# Fitting a nanobody to the strand and helix of a chemokine

An exposed β-strand, a neighbouring helix and the loops around them make up the surface this nanobody covers. The target is a chemokine interleukin-8-like domain-containing protein from the fish group Clupeocephala, and the sequence may be just one domain of it.

Target sequence: MSLGNLGSDSRCRCIQTEGRRIGKLIEKVGIFPPSSHCKDTEIIATLKGSSKEICLDISAPWIKKFIEKMLAK

Starting nanobody: QVQLVESGGGLVQAGGSLRLSCAASGRTSSIALMGWFRQAQGKEREFVATILAGNGVTYYTNSVKGRFTISRDDATNTVYLQMNSLKPEDTAIYYCAAHPGGQIYVGENIGDYFYWGQGTQVTVSS

The predicted pose of the binder on its target:
Amino acid sequence: MSLGNLGSDSRCRCIQTEGRRIGKLIEKVGIFPPSSHCKDTEIIATLKGSSKEICLDISAPWIKKFIEKMLAK
Amino acid sequence: QVQLVESGGGLVQAGGSLRLSCAASGRTSSIALMGWFRQAQGKEREFVATILAGNGVTYYTNSVKGRFTISRDDATNTVYLQMNSLKPEDTAIYYCAAHPGGQIYVGENIGDYFYWGQGTQVTVSS
């Protein structure tokens, strides 16, 4: 429901999320604060070797553990 | 720049409760998540709880799950930590922290990227 984003690119970067457990493939994580285009913080992984970006399903249990481990470092 | 002001610390008996508050000011629109870390005497600072701006997803260290609840008031850029069933092990200086977003390599010390408050002492007596 993005009806309040009139006249701009009102879509978040993350349309689809990776559901498989790919933690060992992740090189780095980008944390993007809310903006005029997306009211939610987005968490986007960059994969080793390829620089491919994958949106993380922040509701997935393995993602919660992954982020909690990063916060614990 | 982001400024963080903590309050709510104090002395409480084991089994008791405290509520910590942290108000953020300055460039608050750049904050991706806020939360709490703590440092017990003689120990390294450790993650306690964080909450994402926007969707409000929360993260907790295992030792506080089920006892502590983080919440956020977006209108005032204030986060709260409700601490219930307090144990002597929870005794520490509690620091409010705010992360502005950015790239973090797996294995890096994430704390290097936070803005920090001055801390508020929580002491839990047995």

Numbering runs sequentially along each chain, without an antibody scheme. At the start, the nanobody's third binding loop, CDR3, pairs with the target strand from Glu27 to Ile31. CDR2 and the framework meet the target helix between Lys64 and Leu71, while CDR1 and CDR2 reach the target loops around Pro33 and Thr41.

Each trial makes substitutions in the running best and is compared with it. All structures and outcomes here are computed predictions, untested by experiment.

## The loops and the strand edge

The first trial combines N55D and G102V. Binder Asn55 rests against target Asp40 with a backbone hydrogen bond, and binder Gly102 pairs backbone to backbone with target Ile31. Keep or toss? Toss: predicted binding is far worse, and no reliable pose emerges. Aspartate could repel Asp40 and valine could disturb the strand pairing, but this trial cannot separate them.

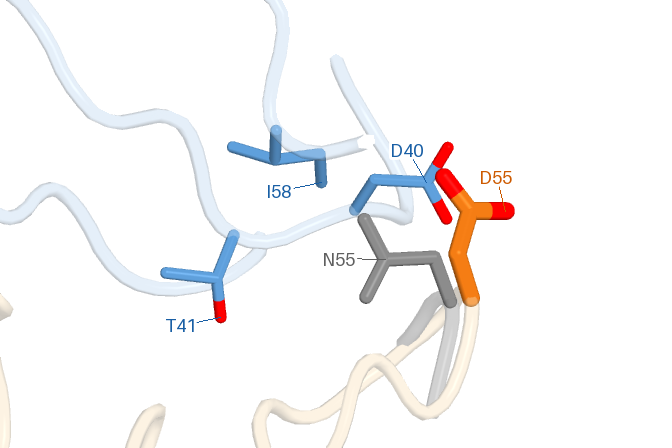
N55D laid onto the earlier pose near target Asp40, Thr41 and Ile58, with the old side chain gray, the new one orange and target residues blue. Dashes in these pictures mark polar contacts in a single prediction; some don't hold up in repeat predictions, and the text doesn't count them.

T50D and Q103E replace a threonine touching target Leu71 and a glutamine lying against target Lys28. What should happen to target engagement? It is predicted to be much weaker, with no dependable placement of the nanobody. Glutamate might suit a lysine, so the likelier cost is putting a charged aspartate beside a greasy leucine.

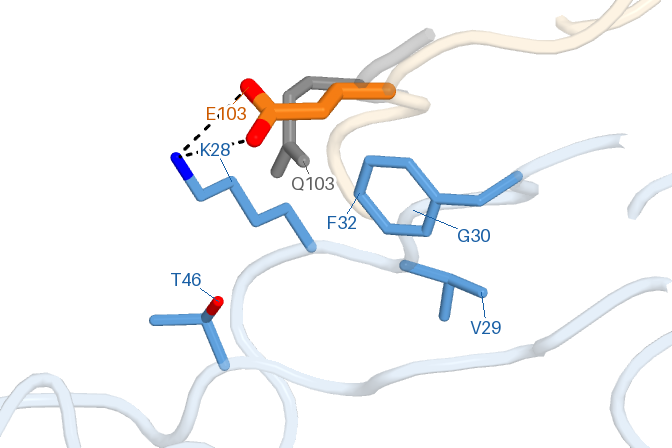
Q103E with target Lys28, Val29, Gly30, Phe32 and Thr46.

Binder Ala32 touches target Pro33 and makes a backbone hydrogen bond to Thr41, while binder Leu52 sits against target Thr41 and Ile43. Do A32D and L52R help or hurt? They hurt predicted binding badly and leave the pose unresolved. Both put charges into largely nonpolar contacts, where shedding water is probably costly.

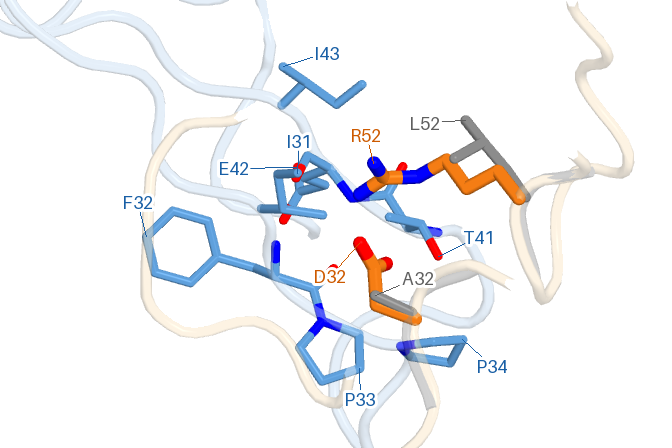
L52R and A32D laid onto the earlier pose, near target Pro33, Thr41 and Ile43.

L33I alters a leucine that grazes target Leu71, and V57A shortens a valine resting on target Ile58. How is predicted binding affected? It isn't, really, so the starting design stays. Binder Ile33 now meets target Ile31, while the alanine hardly reaches Ile58. One hydrophobic contact may simply offset the other.

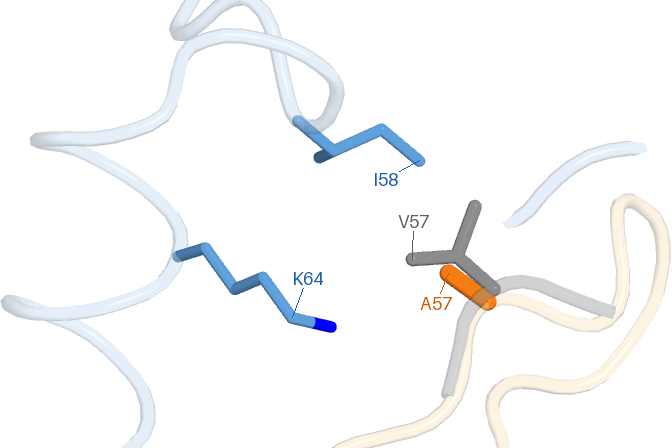
V57A beside target Ile58 and Lys64.

Next come A53W and Y105F. Binder Ala53 nestles against target Pro34 and forms backbone hydrogen bonds with Thr41; binder Tyr105 lies across target Glu27 and Lys28. Does binding become more or less favourable? Less, according to the prediction. Phenylalanine preserves the tyrosine's contacts, but tryptophan loses the hydrogen bonds and only skims Pro34 and Thr41. Its bulk may hold the loops apart.

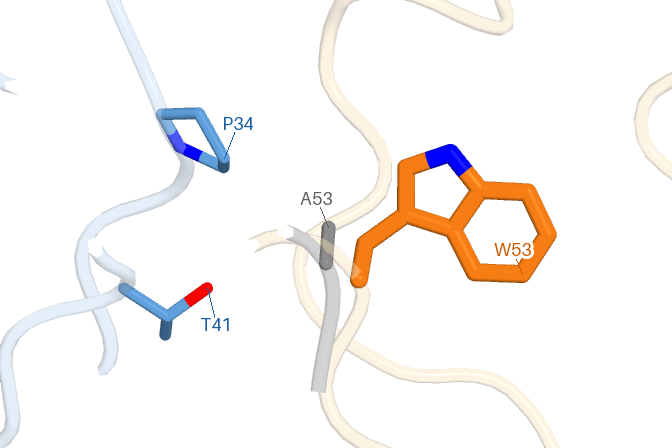
A53W beside target Pro34 and Thr41.

## The helix face and its flanks

Binder Tyr59 spreads over target Lys64, Ile67, Glu68 and Leu71, and binder Gln103 leans on target Lys28. Are Y59F and Q103G a pair to keep or toss? Keep: predicted binding improves, and both enter the running best.

Phe59 retains the helix contacts and adds target Ile58, while Gly103 only brushes the strand. Binder Ala32, Leu33 and Leu52 gain contacts with target Ile31, Leu71 and Ile58 respectively, although some others go, including Ala32's hydrogen bond. Removing the hydroxyl may suit this hydrophobic patch, and glycine may let CDR3 settle more easily. Either could account for the gain.

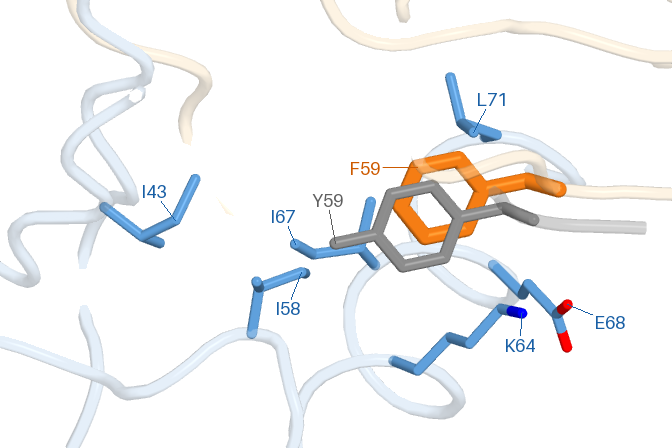
Y59F among target Ile43, Ile58, Lys64, Ile67, Glu68 and Leu71.

S29P and A32L change CDR1, where the serine just reaches target Pro33 and the alanine fits against target Ile31 and Pro33. What is the consequence for engagement? Probably a large loss, as modelled. The pose shifts, the proline finds no lasting contact, and the leucine keeps only Pro33. Binder Ala53 also loses its hydrogen bond to target Thr41. A stiffer loop or a bulkier side chain may push the nanobody out of position.

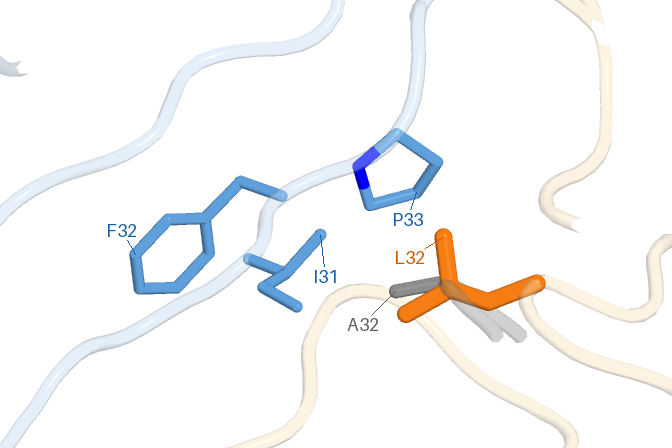
A32L beside target Ile31, Phe32 and Pro33.

A53R replaces the alanine hydrogen-bonded to target Thr41, and F59Y returns a hydroxyl to the ring covering target Ile58 and the helix. Help or harm? Severe harm to predicted binding, with no trustworthy pose. Tyrosine was compatible with the starting pose, so the arginine or the combination may be responsible, but there are no contacts to show how.

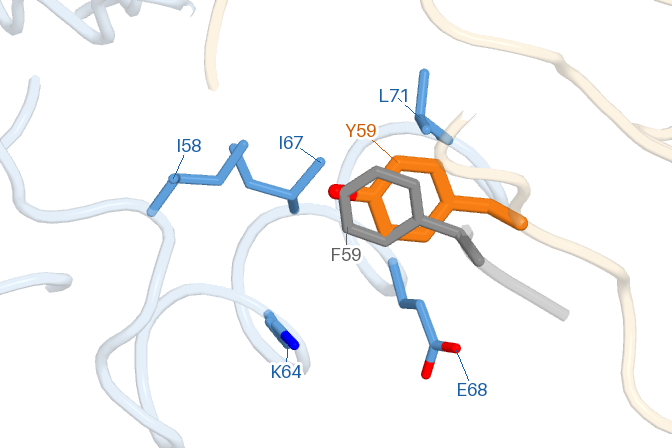
F59Y with target Ile58, Lys64, Ile67, Glu68 and Leu71.

G102V and Y105F act on the glycine paired with target Ile31 and the tyrosine over target Glu27 and Lys28. How does binding respond? Negatively, in the prediction. The ring again keeps its contacts, but valine loses the backbone bond and merely grazes target Val29 and Gly30. Binder Leu33 also leaves target Leu71. The pairing may need the close approach or backbone angles that glycine allows.

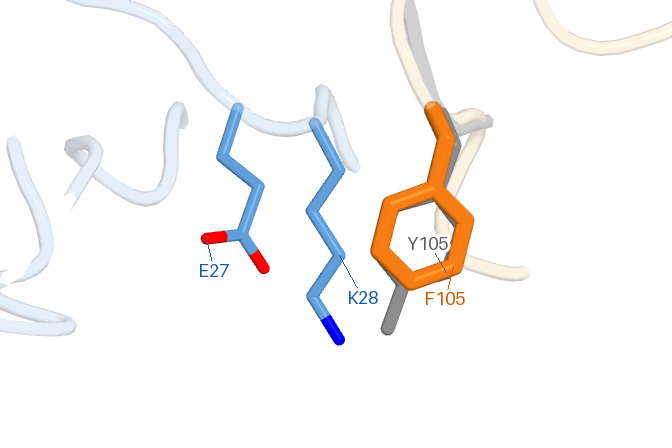
Y105F against target Glu27 and Lys28.

F59A removes the ring spanning target Ile58 and the helix, while G102I adds a branched side chain opposite target Ile31. Which way does the thermodynamic favourability of binding go? It is predicted to fall sharply, and no convincing pose remains. The pair plausibly weakens the hold on helix and strand at once.

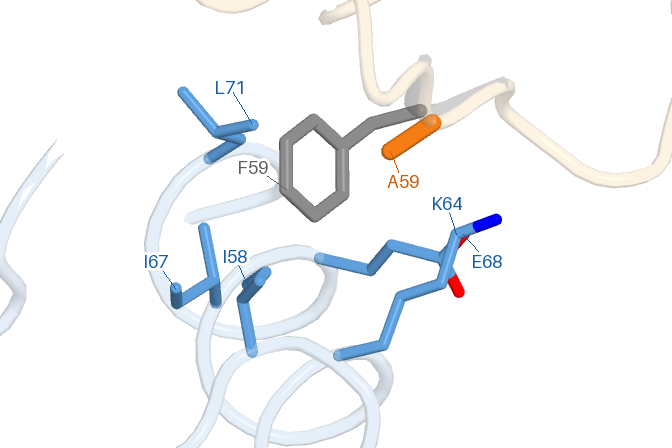
F59A laid onto the earlier pose, with target Ile58, Lys64, Ile67, Glu68 and Leu71.

In the running best, Asn55 only skims target Thr41 and Ile58, and binder Thr58 makes a backbone hydrogen bond to target Lys64. Keep N55D and T58P, or toss them? Keep: computed binding improves, and both are carried forward.

Neither position changes its contacts. Elsewhere, binder Tyr60 regains a backbone hydrogen bond to target Glu68, and binder Ile110 and Phe114 pick up target Lys73 and Leu71 respectively, while binder Val106 lets go of target Met70. Proline may steady CDR2 in a useful shape, though aspartate could contribute too. Its presence here also makes G102V the stronger suspect in the first trial.

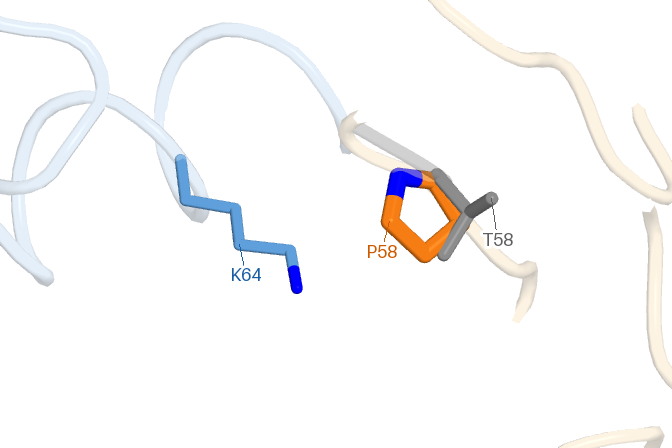
T58P beside target Lys64.

## CDR3 between the strand and the helix tip

Y105I replaces the ring over target Glu27 and Lys28, and F114G removes the ring against target Leu71. What would you expect for engagement? The prediction is that it weakens greatly. Isoleucine keeps only Lys28, glycine makes no stable contact, and binder Ile110 loses target Lys73. Losing the phenylalanine may both uncover Leu71 and loosen CDR3, although its effect is not isolated.

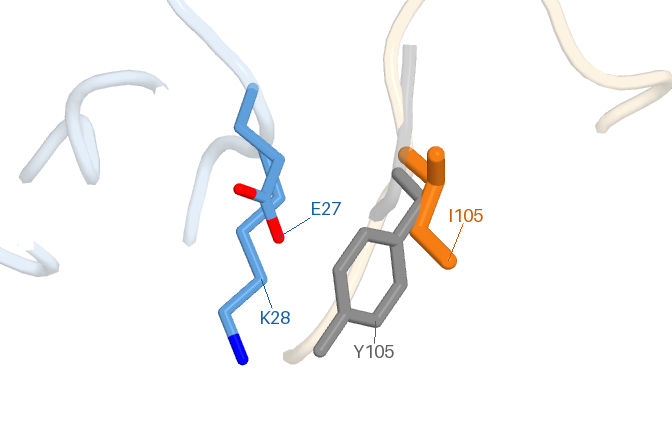
Y105I beside target Glu27 and Lys28.

Binder Ser29 lightly touches target Pro33, and binder Ile110 rests on target Leu71 and Lys73. Do S29A and I110M help or hurt? Neither: predicted binding is about the same, and the running best stands. Alanine brushes target Pro33 and Pro34, while methionine contacts target Met70 and Leu71. This flexible hydrophobic side chain seems an adequate stand-in for isoleucine.

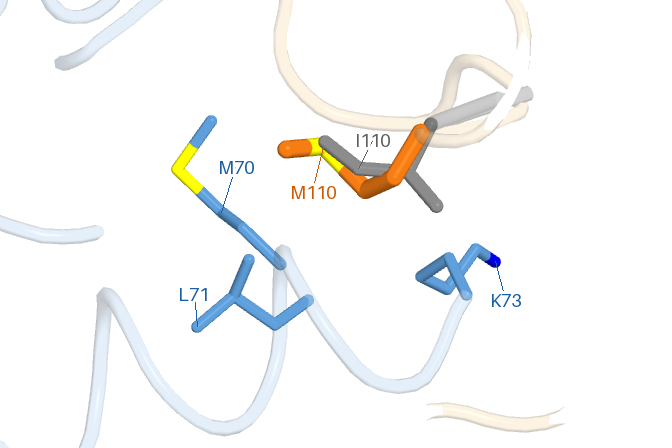
I110M with target Met70, Leu71 and Lys73.

T50I changes a threonine now in only glancing contact with target Leu71, and I110L reshapes the isoleucine on target Leu71 and Lys73. How is binding affected? Very negatively, as modelled. Binder Ile50 has no consistent partner, while Leu110 touches target Met70 and Leu71 and pairs with Met70's backbone.

New contacts form at the target loops, but binder Pro58 loses its bond to target Lys64, and binder Phe59 slips off Leu71. The gains apparently fail to make up for a poorer seat on the helix.

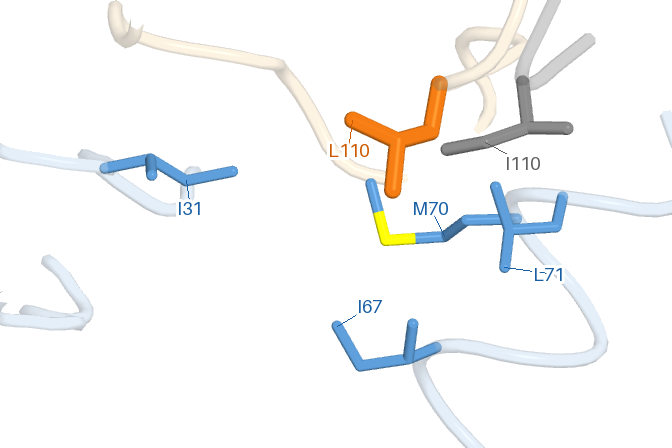
I110L, with the old binder laid onto the new pose, near target Ile31, Ile67, Met70 and Leu71.

Y105E puts an acid in place of the ring over target Glu27 and Lys28, and E108D shortens a side chain that scarcely reaches target Lys73. Does binding become any more favourable? It is essentially unchanged in the prediction, so neither is adopted. The glutamate keeps Lys28, and the aspartate remains marginal. Attraction to the lysine may compensate for lost packing. The ring thus looks dispensable, pointing toward F114G in the earlier pairing with Y105I.

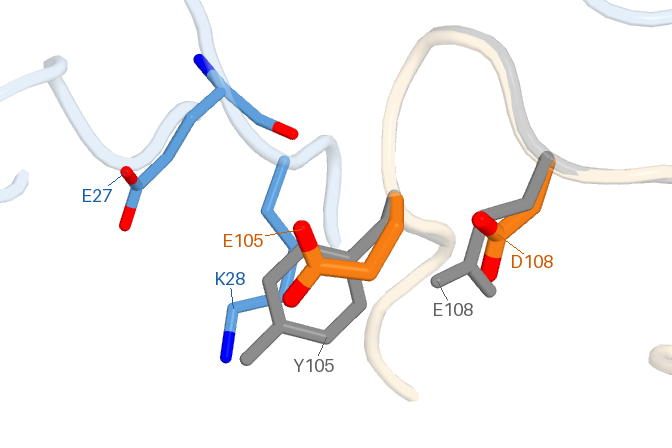
Y105E and E108D with target Glu27 and Lys28.

## Around target Ile31 and Thr41

A53R and G102V revisit two backbone hydrogen bonds, the alanine's with target Thr41 and the glycine's with target Ile31. Is the pair worth keeping? Toss it: predicted binding worsens. Arginine retains its bond, so it does not always wreck the pose. Valine again loses the Ile31 pairing and only brushes target Val29, making it the likelier cause.

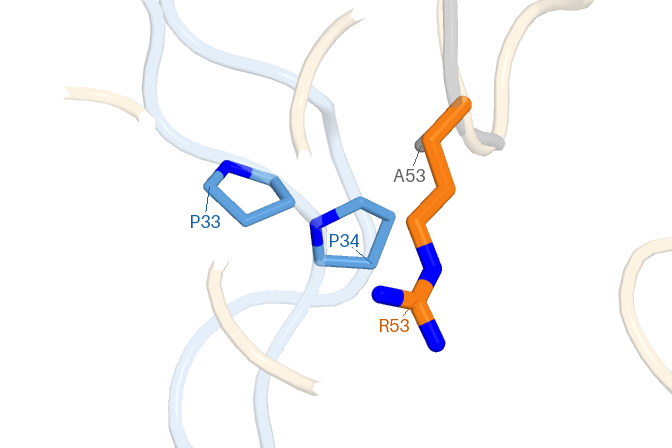
A53R near target Pro33 and Pro34.

G102L changes that same glycine, while I104W enlarges a residue that pairs with target Val29's backbone and touches Met70. What follows for engagement? It is expected to weaken. Tryptophan preserves both interactions and adds target Ile31, but leucine loses the glycine's backbone bond. Binder Leu52, Ile110 and Phe114 also lose target Thr41, Lys73 and Leu71 respectively. Extra bulk along the strand probably disturbs the wider fit.

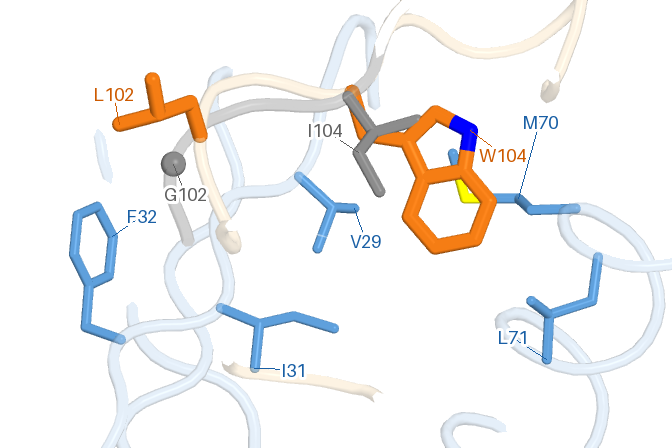
I104W and G102L among target Val29, Ile31, Phe32, Met70 and Leu71.

Binder Leu33 rests on target Leu71, and binder Leu52 on target Thr41 and Ile58. Will L33Q and L52Y help or hurt? They hurt predicted binding greatly, leaving no clear pose. A polar amide and a larger ring may fit poorly where leucines supplied compact hydrophobic packing.

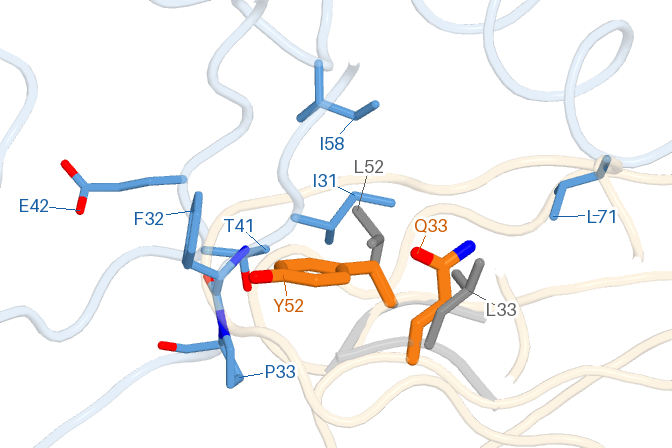
L52Y and L33Q laid onto the earlier pose, near target Ile31, Thr41, Ile58 and Leu71.

## The whole interface

The overall best design carries N55D, T58P, Y59F and Q103G. It is predicted to bind far better than the start, with moderate confidence in the modelled interface.

Final nanobody: QVQLVESGGGLVQAGGSLRLSCAASGRTSSIALMGWFRQAQGKEREFVATILAGDGVPFYTNSVKGRFTISRDDATNTVYLQMNSLKPEDTAIYYCAAHPGGGIYVGENIGDYFYWGQGTQVTVSS

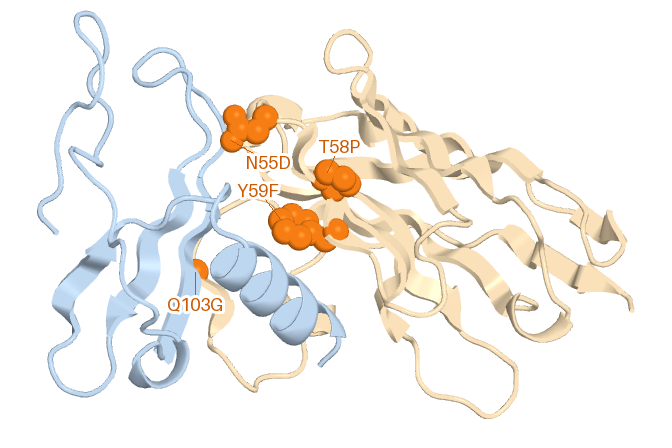
The final complex, with the target pale blue, the binder pale orange and side chains that differ from the start as orange spheres.

Along the strand, the predictions favour backbone pairing from binder Gly102, Ile104 and Val106 to target Ile31, Val29 and Glu27 respectively. Glycine looks best at 102, since every pair that enlarged it fared worse. Binder position 103 can do without a side chain, and 105 appears to accept glutamate.

On the helix, they favour a hydrophobic ring at binder position 59, with Leu33, Phe47, Ile110 and Phe114 gathered around target Leu71. Methionine seems tolerable at 110. Binder Pro58 and Tyr60 add backbone hydrogen bonds to target Lys64 and Glu68, and binder Lys65 forms a salt bridge with that glutamate.

At the loops, they favour small residues at binder positions 32 and 53 and leucine at 52. Because substitutions came in pairs, these preferences are inferences. The changes to avoid appear to be charge at binder positions 32, 50 or 52, bulk at 32, 53 or 102, and loss of the rings that cover the helix.